Substitutions in a minibinder against EprI

The target is the bacterial protein EprI.

Target sequence: MADWNGYIMDISKQFDQGVDDLNQQVEKALEDLATNPSDPKFLAEYQSALAEYTLYRNAQSNVVKAYKDLDSAIIQNFR

Starting binder sequence: SRFIRLLLRIVESLKAIKREAKSPDDALRRLKSLINLVKDNAKYFNKSQKKLLAAQMKIVIALIDKVKGASKESSRKLKREIREFIKNELLN

Predicted complex (target, then binder):
């Protein structure tokens, strides 16, 4: 039998890799802001990158929990 | 975002199939429709997003193996279709 926990771990791993991309965007936006601290464009870009990171993390938590609740036996119980 | 909505829709569709499918073949038909939805949206996503979709499609393959009483040929055909989608469109 396929390891259901292994499938969930793979999804979490793929989320973590996507989060790393967003972390790099946040770090770059922060560096750009530090170079030009009075430019509202760079502050807005940093805030936007941070918001995307936060939304992605919330989605990660919700999707992983939903698959944990789904149980691999979900489709076996027909009449 | 479009990607986040698709991720959540996939999970909710799987839950709905558990609650509402009337037969093993109905479950396979609904899973096929879900796969078509993912295929229609995959072109809008980047490489990292496609890898995450591929992980979800592997879960769907595993769930097809759990649909007891479905036609073996229908199950095999759908799993092959999903594997080809993963290879050619998501992880290419």
């Amino acid at each position: 039998m396929a390891d259901w926990n292994g499938y969930i771990m793979d999804i979490s791993k793929q989320f973590d890799q996507g989060v790393d991309d967003l972390n790099q965007q946040v770090e770059k936006a922060l560096e750009d802001l530090a170079t030009n601290p009075s430019d509202p464009k760079f502050l807005a870009e940093y805030q936007s990158a941070l918001a995307e990171y936060t939304l992605y993390r919330n989605a990660q938590s919700n999707v992983v929990k939903a698959y944990k609740d789904l149980d691999s036996a979900i489709i076996q119980n027909f009449r | 975002s479009r990607f986040i909505r698709l991720l959540l829709r996939i999970v909710e569709s799987l839950k709905a199939i558990k609650r509402e499918a009337k037969s093993p073949d109905d479950a396979l038909r609904r899973l096929k429709s879900l796969i078509n939805l993912v295929k229609d949206n995959a072109k809008y996503f980047n490489k990292s997003q496609k890898k995450l979709l591929a992980a979800q499609m592997k879960i769907v393959i595993a769930l097809i193996d759990k649909v007891k009483g479905a036609s073996k040929e229908s199950s095999r055909k759908l799993k092959r279709e999903i594997r080809e989608f993963i290879k050619n469109e998501l992880l290419n």

Every verdict on binding comes from a predicted interface: structures and outcomes alike are computed, not measured.

The first candidate carries Ser75Ala and is predicted to bind about as tightly as the starting binder, which serves as the baseline. Position 75 lies in the binder's fourth helix, where neither serine nor alanine makes lasting contact with the target. Removing the hydroxyl leaves the interface with little to gain or lose.

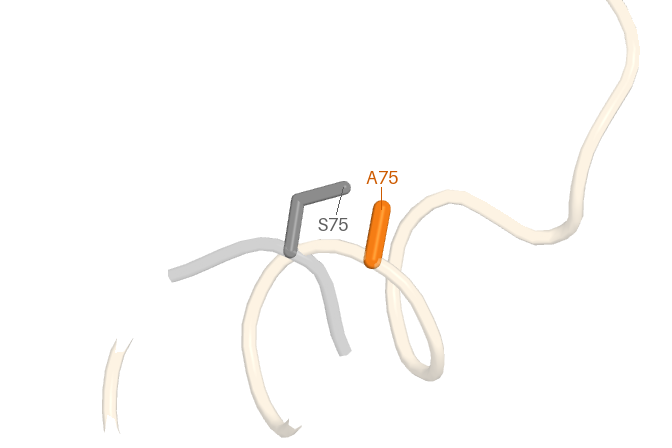
Ser75Ala, with no target residue near enough to draw; close-ups show the old side chain in gray, the new in orange and target residues in blue. Each close-up shows one of several predicted models, with close polar atoms joined by dashes; a bond that most other predictions lack is treated as absent in the text.

Ile4Leu, in the binder's first helix, leaves the expected affinity essentially unchanged. Isoleucine rests against target Tyr56, while leucine also reaches target Leu55 and Ala59. The two side chains are equally large and both hydrophobic, so they may serve this patch equally well despite the wider reach. The baseline stays.

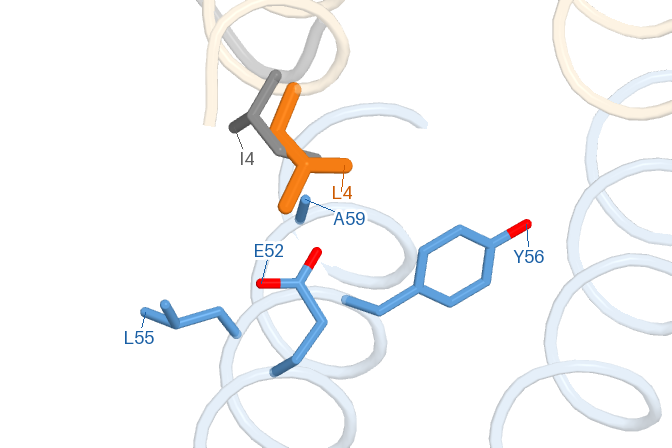
Ile4Leu beside target Glu52, Leu55, Tyr56 and Ala59.

The calculation is indifferent to Lys15Glu + Lys68His, and neither is kept. In the first helix, Lys15 only grazes target Ala66, Leu70 and Ile74, and glutamate grazes Ala66 and Leu70. In a binder loop, Lys68 lies against target Gln76, whereas histidine just brushes Ile75 and Phe78. Neither lysine has a salt bridge to the target, which may be why their charges can go.

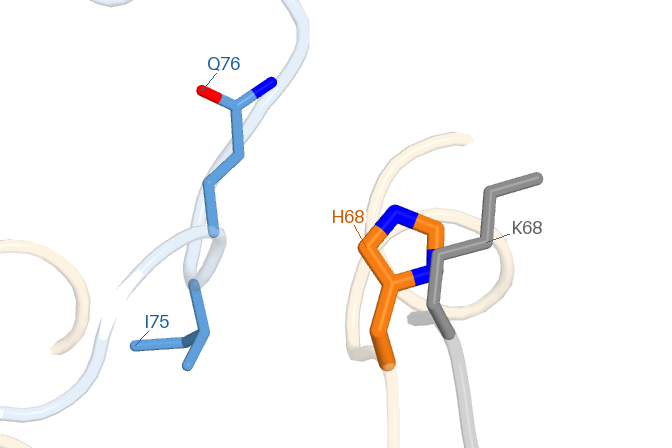
Lys68His with target Ile75 and Gln76.

With Lys15Ile, the modelled interface again holds level. The lysine's faint contacts give way to a glancing touch on target Ala66 alone. A hydrophobic side chain helps mainly when it becomes buried, and this one seems too peripheral for that. The baseline keeps lysine.

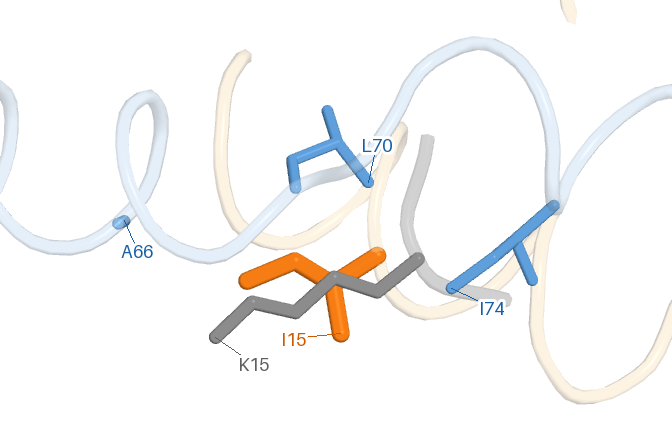
Lys15Ile near target Ala66, Leu70 and Ile74.

Ile10Arg + Ala55Val is expected to reduce affinity and is discarded. In the baseline, binder Ile10 of the first helix skims target Tyr67, and Ala55 of the third helix sits against target Ile11. The candidate yields no reliable bound arrangement, so its new contacts cannot be read. Arginine might disturb hydrophobic packing, or valine might crowd a close approach, but the pair does not separate these possibilities.

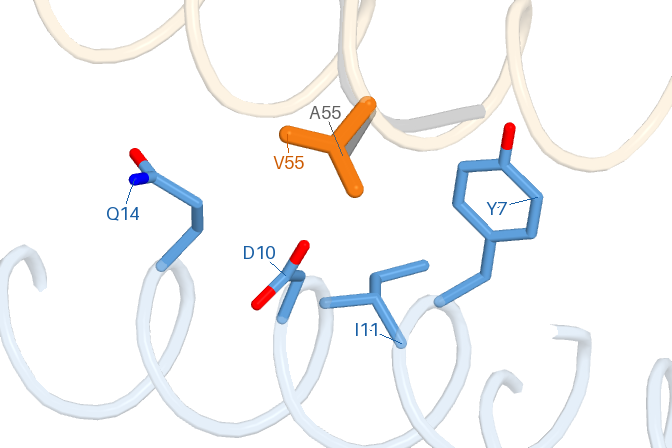
Ala55Val with target Tyr7, Asp10, Ile11 and Gln14.

Lys18Ile, in the first helix, is predicted to bind much like the baseline and is not retained. Lysine leans on target Ile74. Isoleucine adds target Leu70 and Phe78, along with a backbone hydrogen bond to Asn77. Elsewhere, however, binder Leu14 loses target Leu70, binder Ala27 loses Phe78, and binder Lys68 loses Gln76. The local gains may simply be cancelled by these losses.

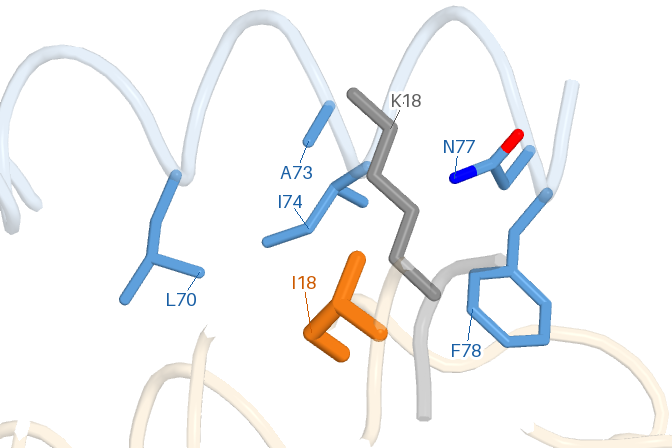
Lys18Ile among target Leu70, Ala73, Ile74, Asn77 and Phe78.

Ala27Val is expected to enhance affinity greatly, and this candidate becomes the baseline. Both residues, in the binder's second helix, touch Phe78 near the target's C-terminus, but valine offers the aromatic ring more nonpolar surface. The binder also settles differently. Its Ile4 gains target Glu52 and its Leu7 gains target Ala59 and Val63, while its Val11 leaves Ala66 and Tyr67 and its Leu14 leaves Leu70. The benefit may therefore combine a better fit at Phe78 with a reseating of the first helix.

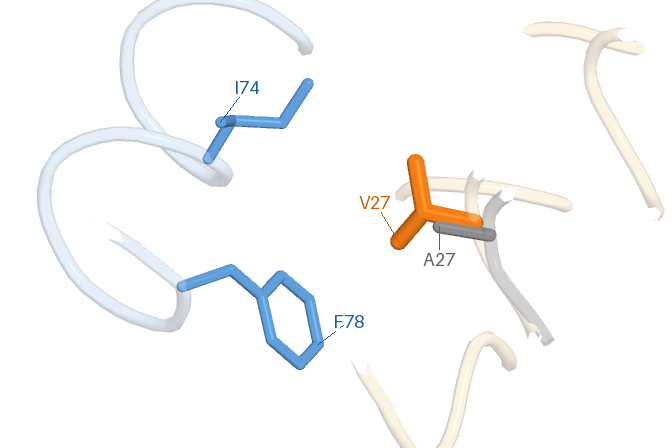
Ala27Val with target Ile74 and Phe78, the old binder superimposed on the new pose.

The candidate with Ile4Arg is predicted to bind more weakly and is dropped. Binder Ile4 now lies against target Glu52, Leu55 and Tyr56. Arginine forms a salt bridge with Glu52 and keeps Leu55 but gives up Tyr56, and binder Leu63 also parts from target Tyr67. Since leucine was tolerated here, the likely lesson is that a charge pair, which competes with water, does not repay lost hydrophobic packing.

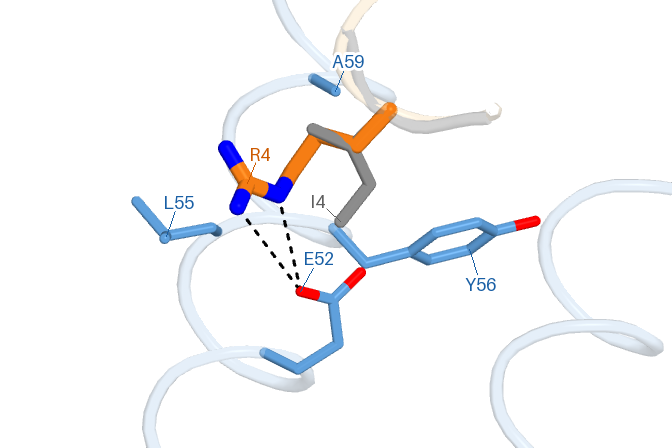
Ile4Arg with target Glu52, Leu55, Tyr56 and Ala59.

Ile35Leu makes no appreciable difference to predicted binding. This second-helix position has no persistent contact with the target in either form, and the exchange preserves size and hydrophobicity. Binder Ala21 picks up a contact with target Phe78, but with no evident benefit, so the baseline stands.

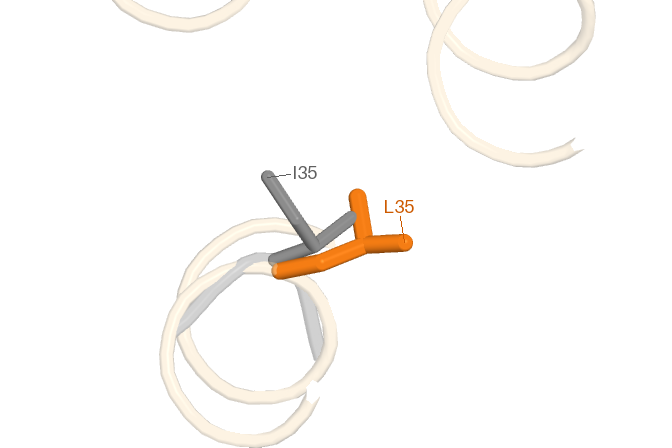
Ile35Leu, with no target residue within drawing range.

Ala16Gly is neither favored nor disfavored, and alanine stays. Neither residue engages the target from this spot in the first helix. Glycine generally makes a helix less stable, but no cost shows here. Binder Leu63 loses target Tyr67 in this candidate too, suggesting that this contact alone matters little.

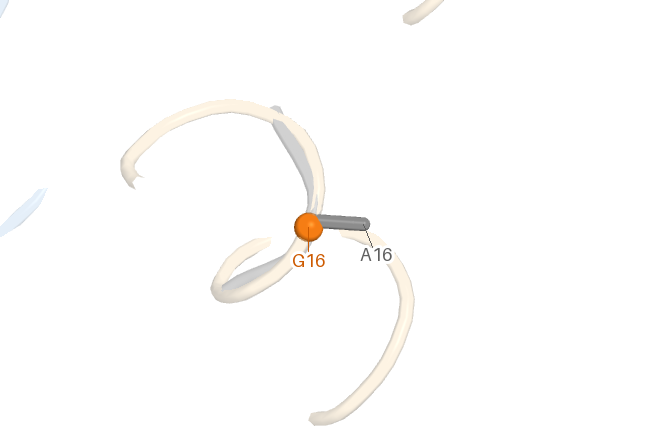
Ala16Gly, with no target residue close enough to appear.

With Leu7Pro, the modelled interface deteriorates sharply, so leucine remains. Binder Leu7 reaches from the first helix to target Phe15, Ala59 and Val63, whereas proline touches only Ala59. Binder Val11 regains target Ala66, but binder Ser1 loses its hydrogen bond to target Glu52, and binder Leu63 loses Tyr67. Proline lacks the backbone hydrogen that a helix uses for bonding, so the damage probably reflects both lost packing and a distorted helix.

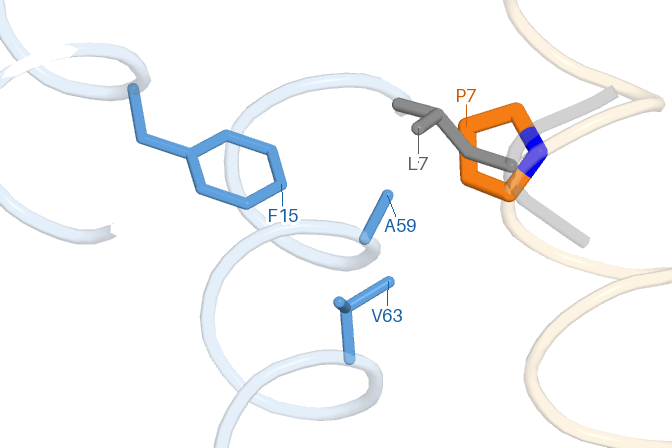
Leu7Pro facing target Phe15, Ala59 and Val63.

The calculation disfavors Ile10Ala + Ala55Arg, and the pair is set aside. Alanine at binder position 10 loses the light touch on target Tyr67. Binder Ala55 contacts target Asp10 and Ile11, while arginine forms a salt bridge with Asp10 and no longer meets Ile11. Both pairs tried at these positions remove Ile10 and enlarge residue 55, so either feature could be responsible. Again, a new salt bridge does not ensure a predicted gain.

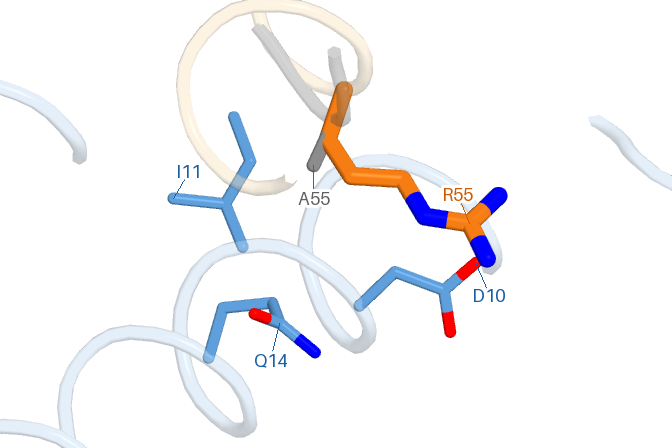
Ala55Arg beside target Asp10, Ile11 and Gln14.

Leu8Asn is expected to leave affinity about where it is, and it is not adopted. From the first helix, leucine rests on target Ala59, which the polar asparagine only brushes. Such a modest contact appears dispensable, in contrast to the broader packing of the neighboring binder Leu7.

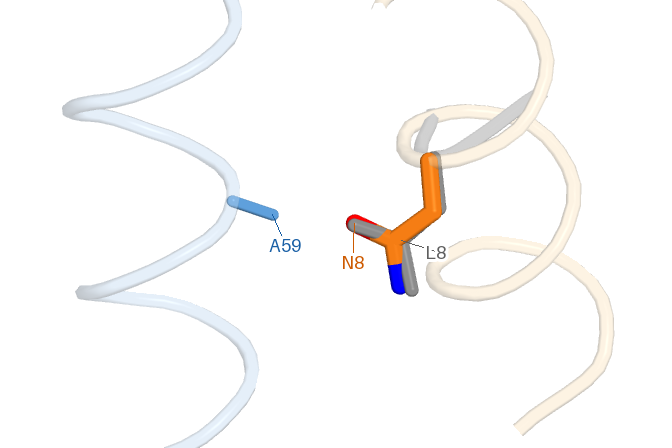
Leu8Asn next to target Ala59.

For Ile59Met, predicted binding is on a par with the baseline, which is unchanged. Binder Ile59 projects from the third helix toward target Trp4, Tyr7, Ile11 and Tyr67. The flexible methionine keeps these partners and adds target Ile8, while binder Ile4 loses target Glu52. This largely aromatic patch accommodates a longer side chain but does not seem to reward it.

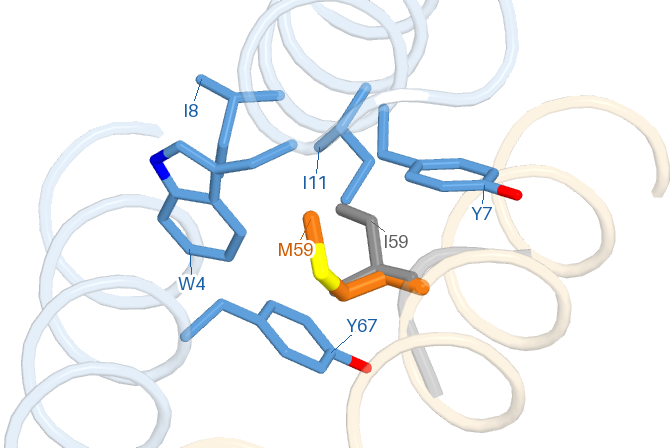
Ile59Met among target Trp4, Tyr7, Ile8, Ile11 and Tyr67.

Phe3Asn has little effect on the modelled interface and is not carried forward. Near the start of the first helix, phenylalanine lies against target Tyr56, while asparagine hardly reaches it. Binder Leu63 also loses target Tyr67. The aromatic pairing seems to add little, perhaps because binder Ile4 already covers Tyr56.

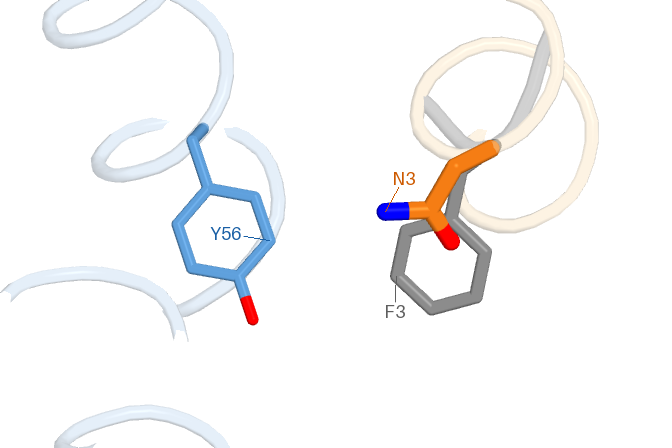
Phe3Asn alongside target Tyr56.

Val11Ser + Ile59Ala is predicted to bind more tightly, and both substitutions enter the baseline. In the first helix, serine keeps valine's contacts with target Asn62 and Val63. In the third, alanine keeps target Trp4 and Tyr67 but gives up Tyr7 and Ile11, and binder Leu7 loses target Val63. These losses do not explain the gain. Smaller side chains might let the helices sit more comfortably, and serine may suit the polar Asn62, but neither substitution can be credited alone.

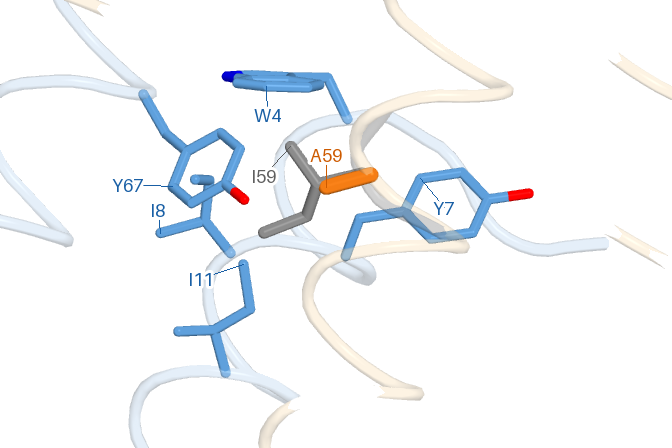
Ile59Ala with target Trp4, Tyr7, Ile8, Ile11 and Tyr67.

The calculation rates Ala55Ser about equal to the baseline, so alanine is retained. Both residues touch target Asp10 and Ile11 from the binder's third helix. Serine adds only a hydroxyl, and its acceptance fits the idea that this site suits small side chains, although valine and arginine were never tested alone.

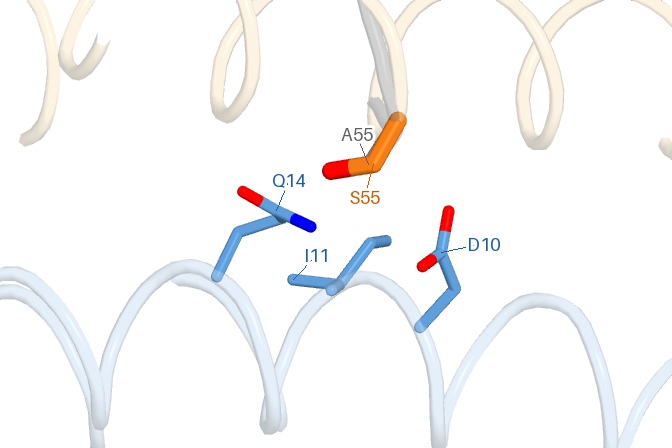
Ala55Ser near target Asp10, Ile11 and Gln14.

Ile4Leu + Ile17Tyr, both in the first helix, is expected to reduce affinity and is not kept. Leucine retains target Leu55 and Tyr56 but loses Glu52. Tyrosine touches target Leu70, as Ile17 does, and binder Leu63 loses target Tyr67. Because Ile4Leu alone was neutral, the bulky tyrosine is a reasonable suspect. That test used an earlier baseline, however, so the cause remains uncertain.

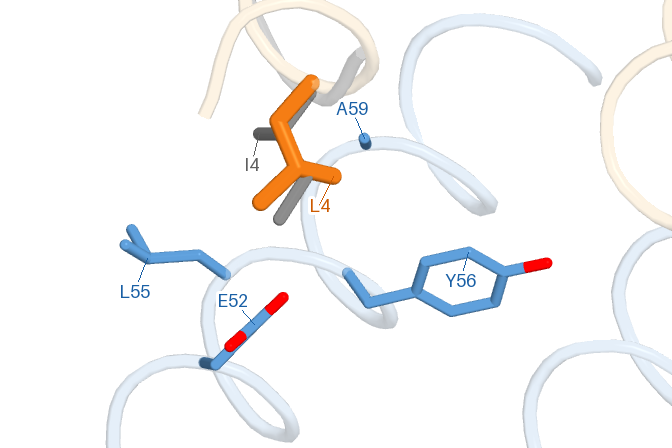
Ile4Leu with target Glu52, Leu55, Tyr56 and Ala59.

The best design overall carries Val11Ser + Ala27Val + Ile59Ala. It is predicted to bind far more tightly than the starting binder, and its interface is modelled with confidence.

Final binder sequence: SRFIRLLLRISESLKAIKREAKSPDDVLRRLKSLINLVKDNAKYFNKSQKKLLAAQMKAVIALIDKVKGASKESSRKLKREIREFIKNELLN

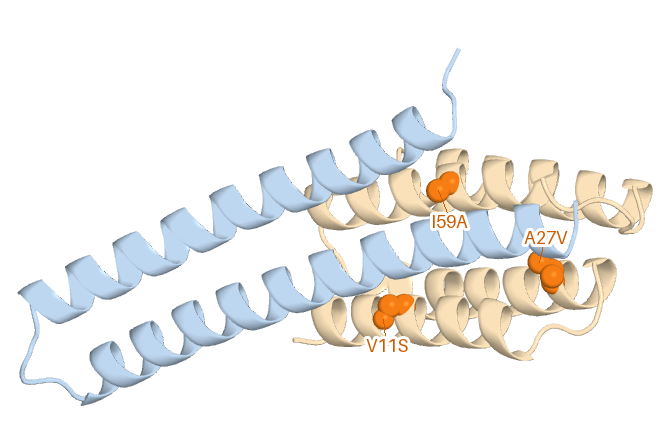
The final complex, with the target in pale blue, the binder in pale orange and side chains that differ from the start as orange spheres.

Against EprI, the predictions favor a mostly hydrophobic binding face with side chains of well-matched size. The clearest gain comes from valine rather than alanine at binder position 27, which joins binder Pro24 against target Phe78. On the first helix, they favor an aliphatic residue at position 4 for target Leu55 and Tyr56, and leucine at position 7 for target Phe15 and Ala59. Binder Leu14 and Ile17 cover target Leu70, and the small Ser11 meets target Asn62 and Val63.

On the third helix, the calculation favors alanine at position 59, together with Ser11, facing target Trp4 and Tyr67. It accepts alanine or serine at position 55, beside target Asp10 and Ile11. Binder Leu52 and Leu63 provide further hydrophobic packing, while hydrogen bonds join binder Ser1 to target Glu52 and binder Gln56 to target Tyr67, and binder Lys66 forms a salt bridge with target Asp71. These supporting residues were never varied, so their importance is inferred from the model alone.

The predictions argue against proline at binder position 7 and against trading hydrophobic packing for a salt bridge at position 4. With less certainty, they discourage replacing Ile10 while enlarging residue 55, and placing tyrosine at position 17. The substitutions tried at peripheral or noncontacting positions 3, 8, 15, 16, 35 and 75 change little, and additional contacts alone are no guarantee of tighter predicted binding.